Researcher: The target is the DUF3024 domain-containing protein from Thiogranum longum: MNVSNLALQRAKRQLESFCVERSCPGDTLTCLLENDSLLLANNEQALVRLQLDGARWRIFWRRDKGQWEPWPHLPVCDDMQQVIEQLDQAPLHVHWSG

The starting nanobody, numbered sequentially along its chain: QVQLQESGGGLVQPGGSLRLSCAASGLPFGVYGMSWYRQAPGKERELVATTFAGNGRPQYADSVKGRFTISRDNAKNTVSLQMNSLKPEDTAVYYCNLLAMSWGGGSEYWGQGTQVTVSS

The two are predicted to dock like this:
């Protein structure tokens, strides 16, 4: 078992806890592990991709036309705590029509 | 509809101060982080400061640390940027920015901008 695998498993558990804490009725957040990436999804729609790059995390978000782009403010984070702080800028569980 | 409106720009001497404000409407108050960007003529828009809805510490570009302070007033639905010890290189149009998630994905919202000019 290598250090990257342990880091991915720890990060996944942290993100699963985030998903439980931020989910609400009708708007369930889930975390999926795909290769070296963690995906956050809402009702099976992927919203955020977190890609492990060495010891750091790259954050991508799905834009309103379906494309993936780097997270605007701090797209590269040193740990999952920084990632969670960034995600709380635009809470995934809050929606409005304008 | 989400709308952002900046105010507080103007002419100021080097070493002077200005306070910018950004009023937000069309969204649940107190939920979102807000940021200030600036753009000088012929340059790309750059991040200046970010505040978060929660207890996260504000973040600043290296060029403004110690001189600029970002703050939010949830009761007034505004975010402010206190700019002290202004330098000619701070001359730019300042924009406020907000990130949001919707069913269709992530969106960015921008204000119209307010001009800051630092000149003797």
């Amino acid at each position: 078992m290598n250090v990257s695998n342990l880091a991915l498993q720890r990060a996944k558990r942290q993100l699963e806890s985030f998903c439980v804490e931020r989910s609400c009725p009708g708007d369930t957040l889930t975390c999926l592990l795909e290769n070296d990436s963690l995906l956050l999804a809402n009702n099976e729609q992927a919203l955020v991709r977190l890609q492990l790059d060495g010891a750091r995390w790259r954050i991508f978000w799905r834009r309103d036309k379906g494309q993936w782009e780097p997270w605007p403010h701090l797209p590269v984070c040193d740990d999952m705590q920084q990632v969670i702080e960034q995600l709380d800028q635009a809470p995934l569980h809050v929606h409005w029509s304008g | 509809q989400v709308q952002l409106q900046e105010s507080g720009g103007g002419l100021v001497q080097p070493g002077g101060s200005l306070r910018l404000s950004c009023a937000a409407s069309g969204l649940p108050f107190g939920v979102y982080g807000m940021s200030w960007y600036r753009q000088a003529p012929g340059k790309e828009r750059e991040l200046v400061a970010t505040t978060f809805a929660g207890n996260g510490r504000p973040q600043y570009a290296d060029s403004v640390k110690g001189r600029f302070t970002i703050s939010r007033d949830n009761a007034k639905n505004t975010v402010s940027l206190q700019m002290n010890s202004l330098k000619p290189e701070d001359t730019a149009v300042y924009y406020c920015n907000l990130l949001a998630m919707s069913w269709g994905g992530g969106s960015e919202y921008w204000g119209q901008g307010t001009q800051v000019t630092v000149s003797s």

Modeller: All structures and binding effects here come from computation, not measurement.

Researcher: What does the mutant V31→I/L99→E/G104→S do?

Modeller: The predicted effect is negative, and no reliable pose emerges. In the parent sequence, CDR1's V31 rests on target V94, while in CDR3, L99 lies against target W61 and P72 and G104 hydrogen-bonds to the backbone of target R62. A charge may suit that nonpolar W61 patch poorly, but the swaps aren't separated.

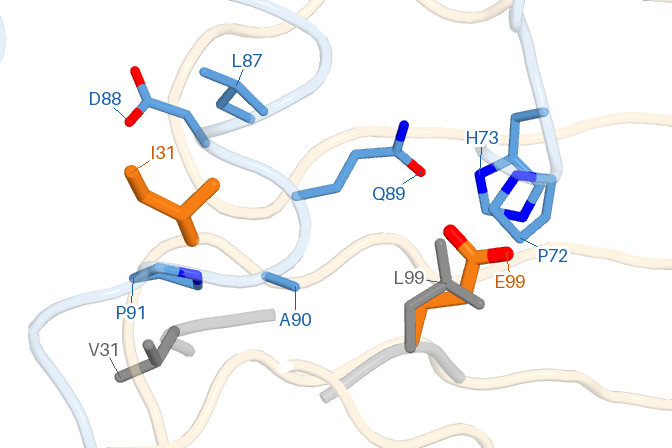
L99→E and V31→I on the parent's pose near target P72, H73 and P91, with old side chains gray, new ones orange and target residues blue. Dashes in these pictures mark polar contacts in a single prediction; the text counts only contacts that most of the models share.

Researcher: And G26→D/L99→G/S102→G?

Modeller: Its predicted effect is negative, with no dependable placement. Binder G26 had no stable contact and S102 only grazed target H95. The likeliest cost is losing the leucine that covered target W61 and P72.

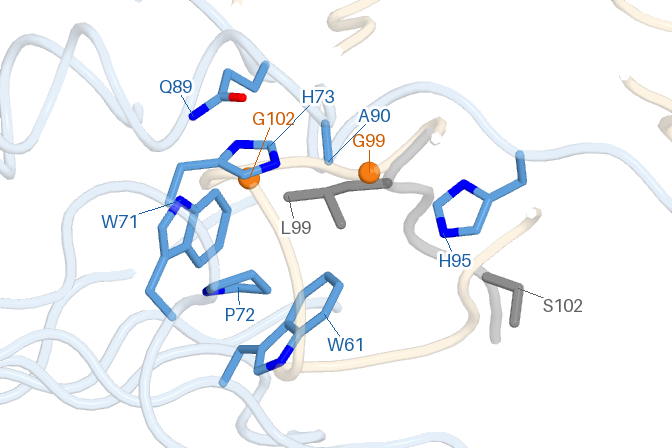
L99→G and S102→G on the parent's pose, with target W61, P72 and H95.

Researcher: How about S35→N/T50→R/G106→F?

Modeller: The prediction is negative and the pose uncertain. Binder S35 and T50 contributed little contact, but G106 in CDR3 made backbone hydrogen bonds with target R62, R63 and D64. A bulky ring could disturb that close pairing.

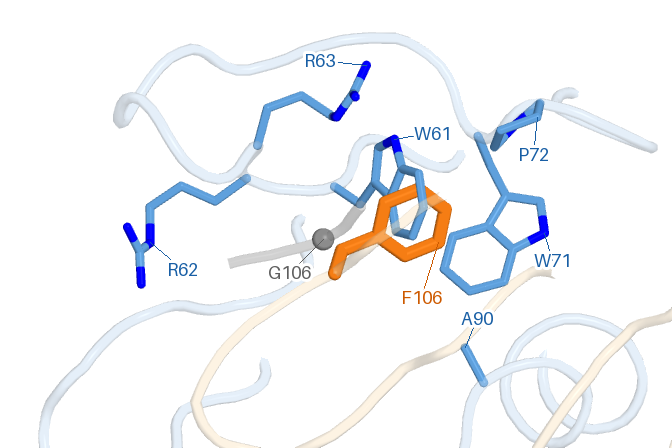
G106→F on the parent's pose, beside target W61, R62 and R63.

Researcher: What comes of Y32→F/L99→P/M101→F?

Modeller: A negative predicted effect, without a trustworthy pose. Binder Y32 only brushed target V94, whereas M101 nestled among target L47, W61 and L92. Proline at 99 shortens a packing side chain and constrains the backbone, so it could mask whatever the phenylalanines do.

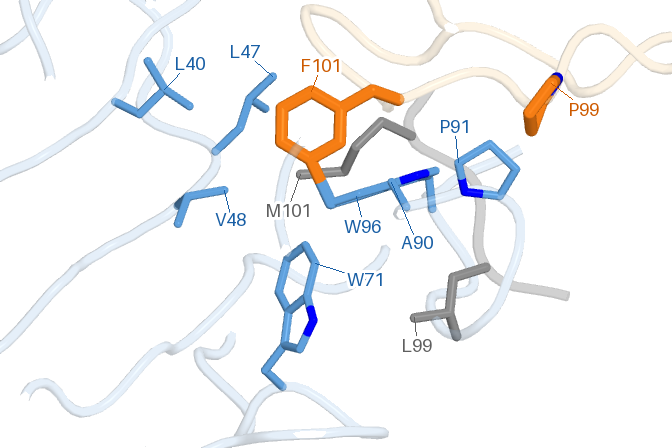
M101→F and L99→P, with target L47, W71 and P91.

Researcher: What about P28→T, in CDR1?

Modeller: The predicted effect is neutral, so the parent sequence stays. Proline had no lasting contact. Threonine hydrogen-bonds to the backbone of target S97, and binder Q59 meets target E85, yet these bring no net gain. An exposed hydrogen bond may merely replace one with water.

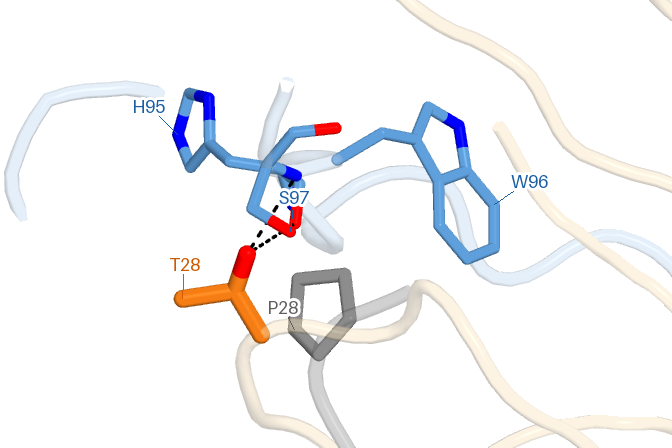
P28→T near target H95, W96 and S97, with the old binder laid onto the new pose.

Researcher: And G30→S, in the same loop?

Modeller: Here the predicted effect is positive, and this becomes the parent sequence. Neither residue holds a contact with the target. Elsewhere, binder Q59 and N97 gain hydrogen bonds to target E85 and H73 respectively, and binder E108 forms a salt bridge with target R63. Serine may steady the loop, but its own contacts don't explain the gain.

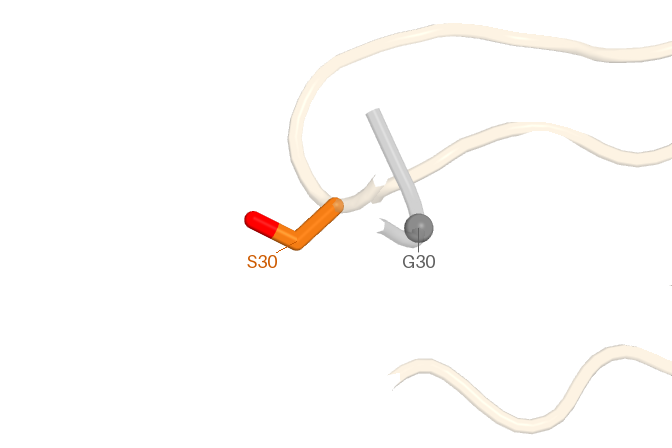
G30→S, with no target residue close enough to draw.

Researcher: What does Y32→I/M101→L/W103→Y give?

Modeller: A strongly negative predicted effect, with no clear pose. Binder Y32 now lay against target P91 and W96, and M101 against target L47, W61, A90 and L92. W103 touched target H95 and made a backbone hydrogen bond with target Q45. Reshaping all these side chains together may spoil the fit.

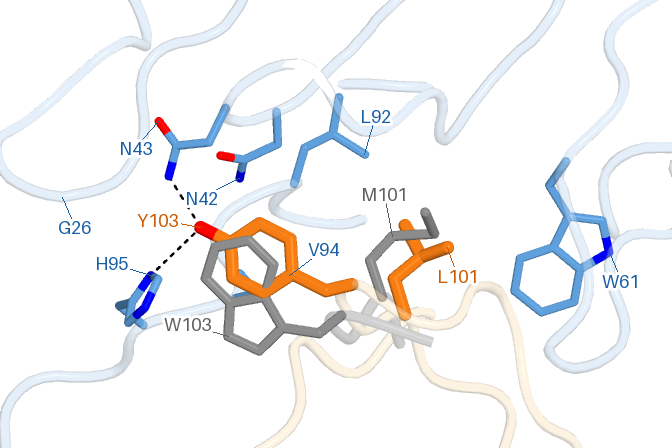
W103→Y and M101→L, with target N42, W61, L92 and H95.

Researcher: And S35→D/R57→F/Y109→V?

Modeller: The predicted effect is negative, and the placement is unreliable. All were marginal contacts: binder S35 with target H73 and Q89, R57 with target E85, and Y109 with target W96. They don't explain the result, though burying aspartate could be costly.

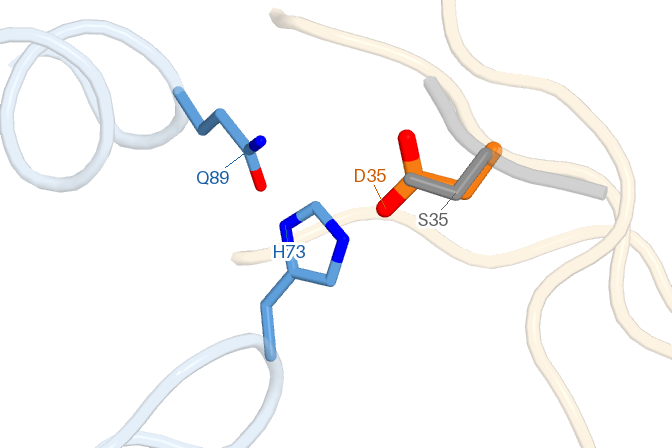
S35→D beside target H73 and Q89.

Researcher: How does Y32→H/G33→R/S107→L fare?

Modeller: Its predicted effect is sharply negative, leaving no credible pose. Besides Y32's packing, the parent sequence had binder G33 paired backbone to backbone with target Q89, and S107 hydrogen-bonded to target D64. Arginine may crowd the former, and leucine's side chain cannot hydrogen-bond.

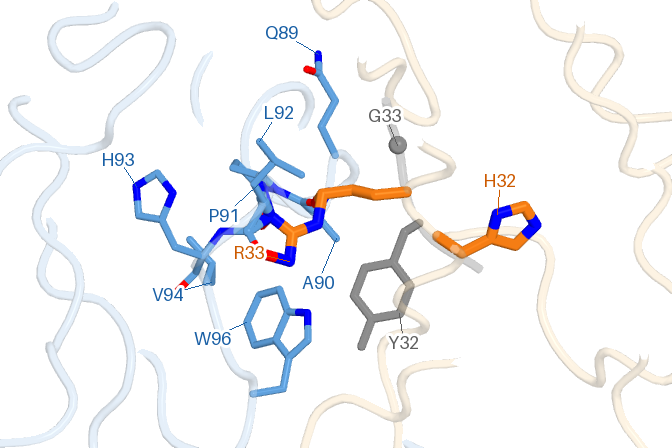
G33→R and Y32→H, with target Q89, P91 and W96.

Researcher: What about G106→T alone?

Modeller: The predicted effect is large and negative, and the pose becomes uncertain. Glycine's backbone bonded with target R62 and R63. Since phenylalanine here also belonged to a losing mutant, I infer that this spot needs glycine's small size or backbone freedom.

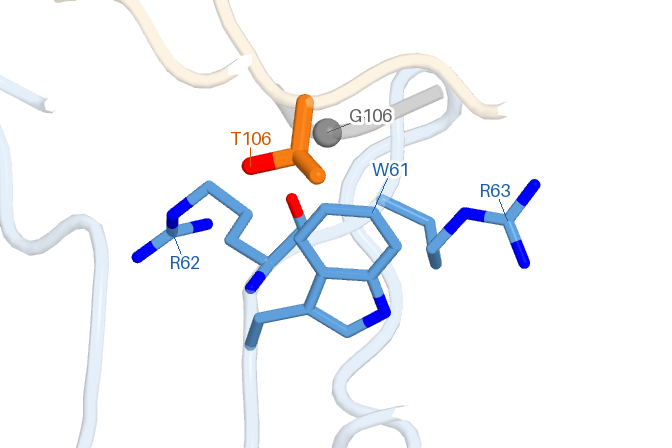
G106→T on the parent's pose, beside target W61, R62 and R63.

Researcher: And Y32→F/G54→R/M101→Y?

Modeller: This one's predicted effect is positive, making it the parent sequence. Binder F32 stays against target P91 and W96. Y101 keeps methionine's contacts, adds target P91 and pairs its backbone with target W96, so a ring seems to suit this hydrophobic patch. In CDR2, R54 reaches target D88 and R22 where glycine held nothing, although R22 shares its charge. Binder V31 gains target P91, while Q59 loses its bond to target E85. No single swap can take the credit.

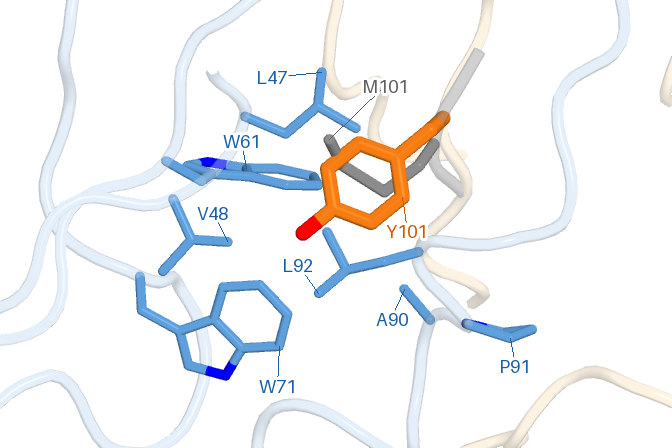
M101→Y among target L47, W61, P91 and L92.

Researcher: What does L99→P do by itself?

Modeller: The prediction is strongly negative, with no settled pose. Leucine lay against target W61, W71, P72 and H73. Glutamate, glycine and proline here all appear in losing mutants, suggesting a need for a sizeable nonpolar side chain on an ordinary backbone.

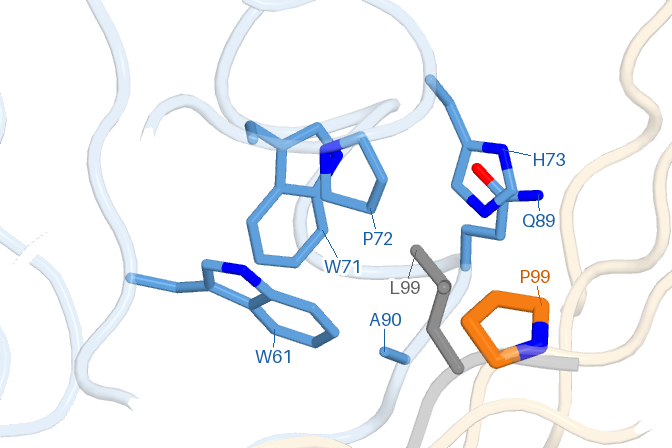
L99→P, with target W61, W71, P72 and H73.

Researcher: And W103→R, also in CDR3?

Modeller: The predicted effect is positive, and the swap joins the parent sequence. Arginine keeps the backbone hydrogen bond with target Q45 and gives up tryptophan's packing against target H95. No new contact explains the gain, though attraction to nearby target D27 is plausible.

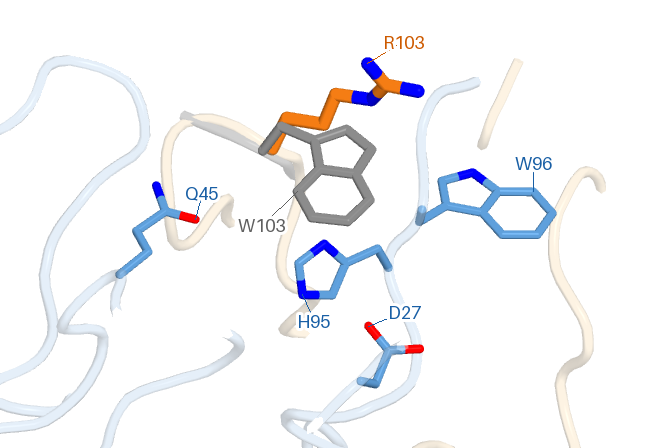
W103→R near target D27, Q45 and H95.

Researcher: How about V31→I/F32→W/G105→L?

Modeller: That has a negative predicted effect. Binder residue 31 moves from target P91 to V94, while W32 keeps phenylalanine's contact with P91. L105 presses against target R62, R63 and D64, which glycine only skimmed, and binder S107 loses its hydrogen bond to D64. The extra bulk may displace a useful polar contact.

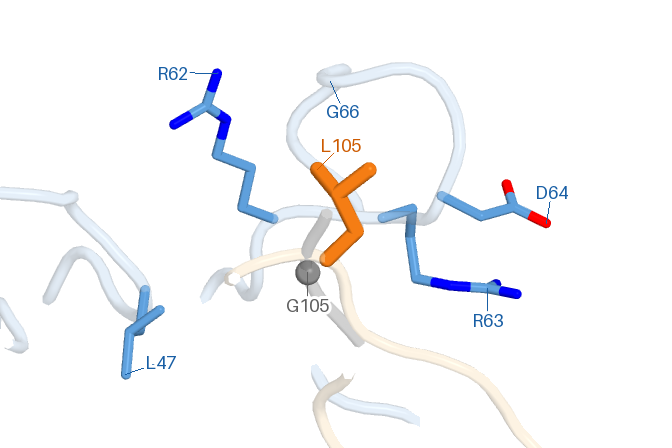
G105→L beside target R62, R63 and D64.

Researcher: What happens with F29→S, in CDR1?

Modeller: The predicted effect is negative. Phenylalanine had no persistent target contact and serine just grazes target S97, but the pose moves. Binder Y101 gains packing with target W96, while G33 loses its backbone bond to target Q89 and framework Y37 loses its hold on target H73. Phenylalanine may have been supporting the loop's shape.

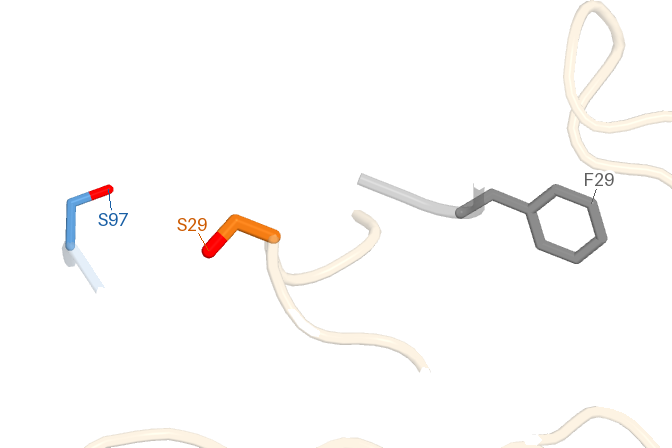
F29→S near target S97, with the old binder laid onto the new pose.

Researcher: And F29→S/G33→S/N55→G?

Modeller: Together their predicted effect is positive, and they enter the parent sequence. The pose shifts again. Binder S29 brushes target H95 and W96, and position 55 remains out of steady contact. S33 hydrogen-bonds to target H73, replacing glycine's bond to target Q89. Binder F32 gains target W61, W71 and Q89, while V31 leaves target P91 and Y37 leaves H73. Since F29→S alone was unfavorable, one or both companion swaps make the difference, perhaps by securing the new pose.

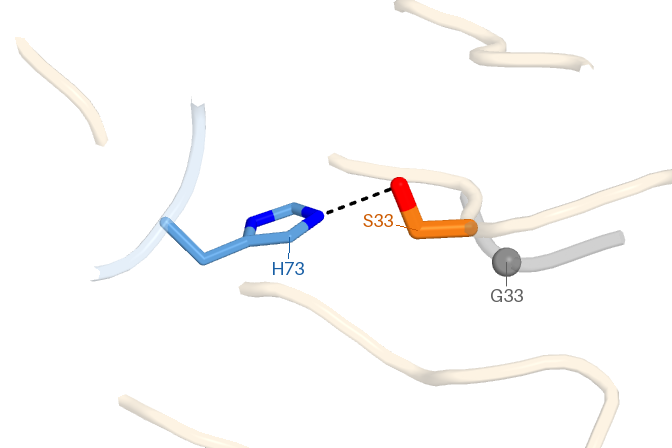
G33→S beside target H73, with the old binder laid onto the new pose.

Researcher: What about S30→M/F52→Y/G105→K?

Modeller: The predicted effect is heavily negative, with no reliable pose. Binder S30 sat against target P91, CDR2's F52 against target H73 and Q89, and G105 skimmed target L47 and R62 through D64. Each swap adds bulk, and lysine brings positive charge near target R62 and R63. Any of these could be responsible.

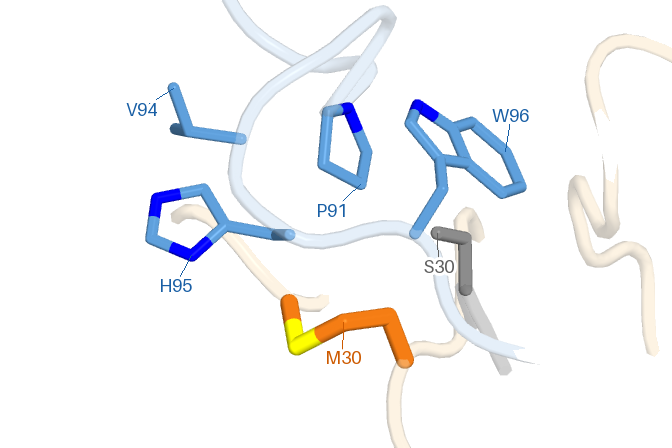
S30→M, with target P91, V94, H95 and W96.

Researcher: Which design is best overall?

Modeller: The one carrying F29→S/G30→S/Y32→F/G33→S/G54→R/N55→G/M101→Y/W103→R. It has a confidently modelled interface and is predicted to bind far better than the start: QVQLQESGGGLVQPGGSLRLSCAASGLPSSVFSMSWYRQAPGKERELVATTFARGGRPQYADSVKGRFTISRDNAKNTVSLQMNSLKPEDTAVYYCNLLAYSRGGGSEYWGQGTQVTVSS

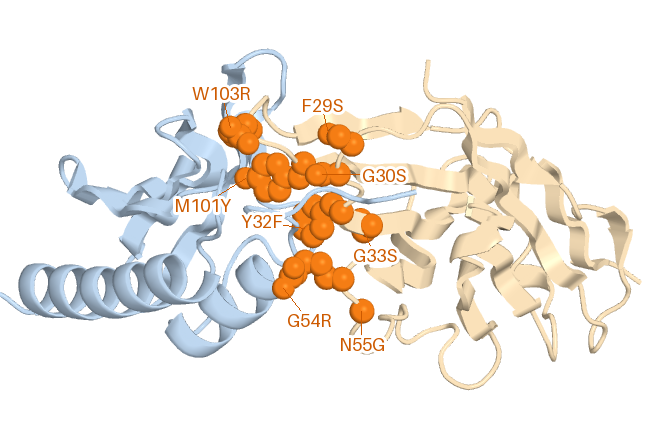
The whole final complex, with the target pale blue, the binder pale orange and side chains that differ from the start as orange spheres.

Researcher: What does this target want from a binder?

Modeller: The predictions favor covering its hydrophobic surface around W61, W71 and P91 with aromatic binder residues F32 and Y101, alongside L99 against target W61 and P72. Binder F52 adds packing against target H73 and Q89, and the small S33 hydrogen-bonds to H73.

Around that core, they favor arginines that reach acidic residues. In the final model, binder R54 forms a salt bridge with target D88, despite target R22 nearby. R103 forms one with target D27 and hydrogen-bonds to target N42 and the backbone of target G26. Binder G106 pairs with the target's R62 to D64 stretch through its backbone, and S107 hydrogen-bonds to D64.

The clearest things to avoid are proline at binder position 99 and threonine in place of G106. Combined swaps also caution against charge or glycine at 99, and against large side chains at 33, 105 and 106.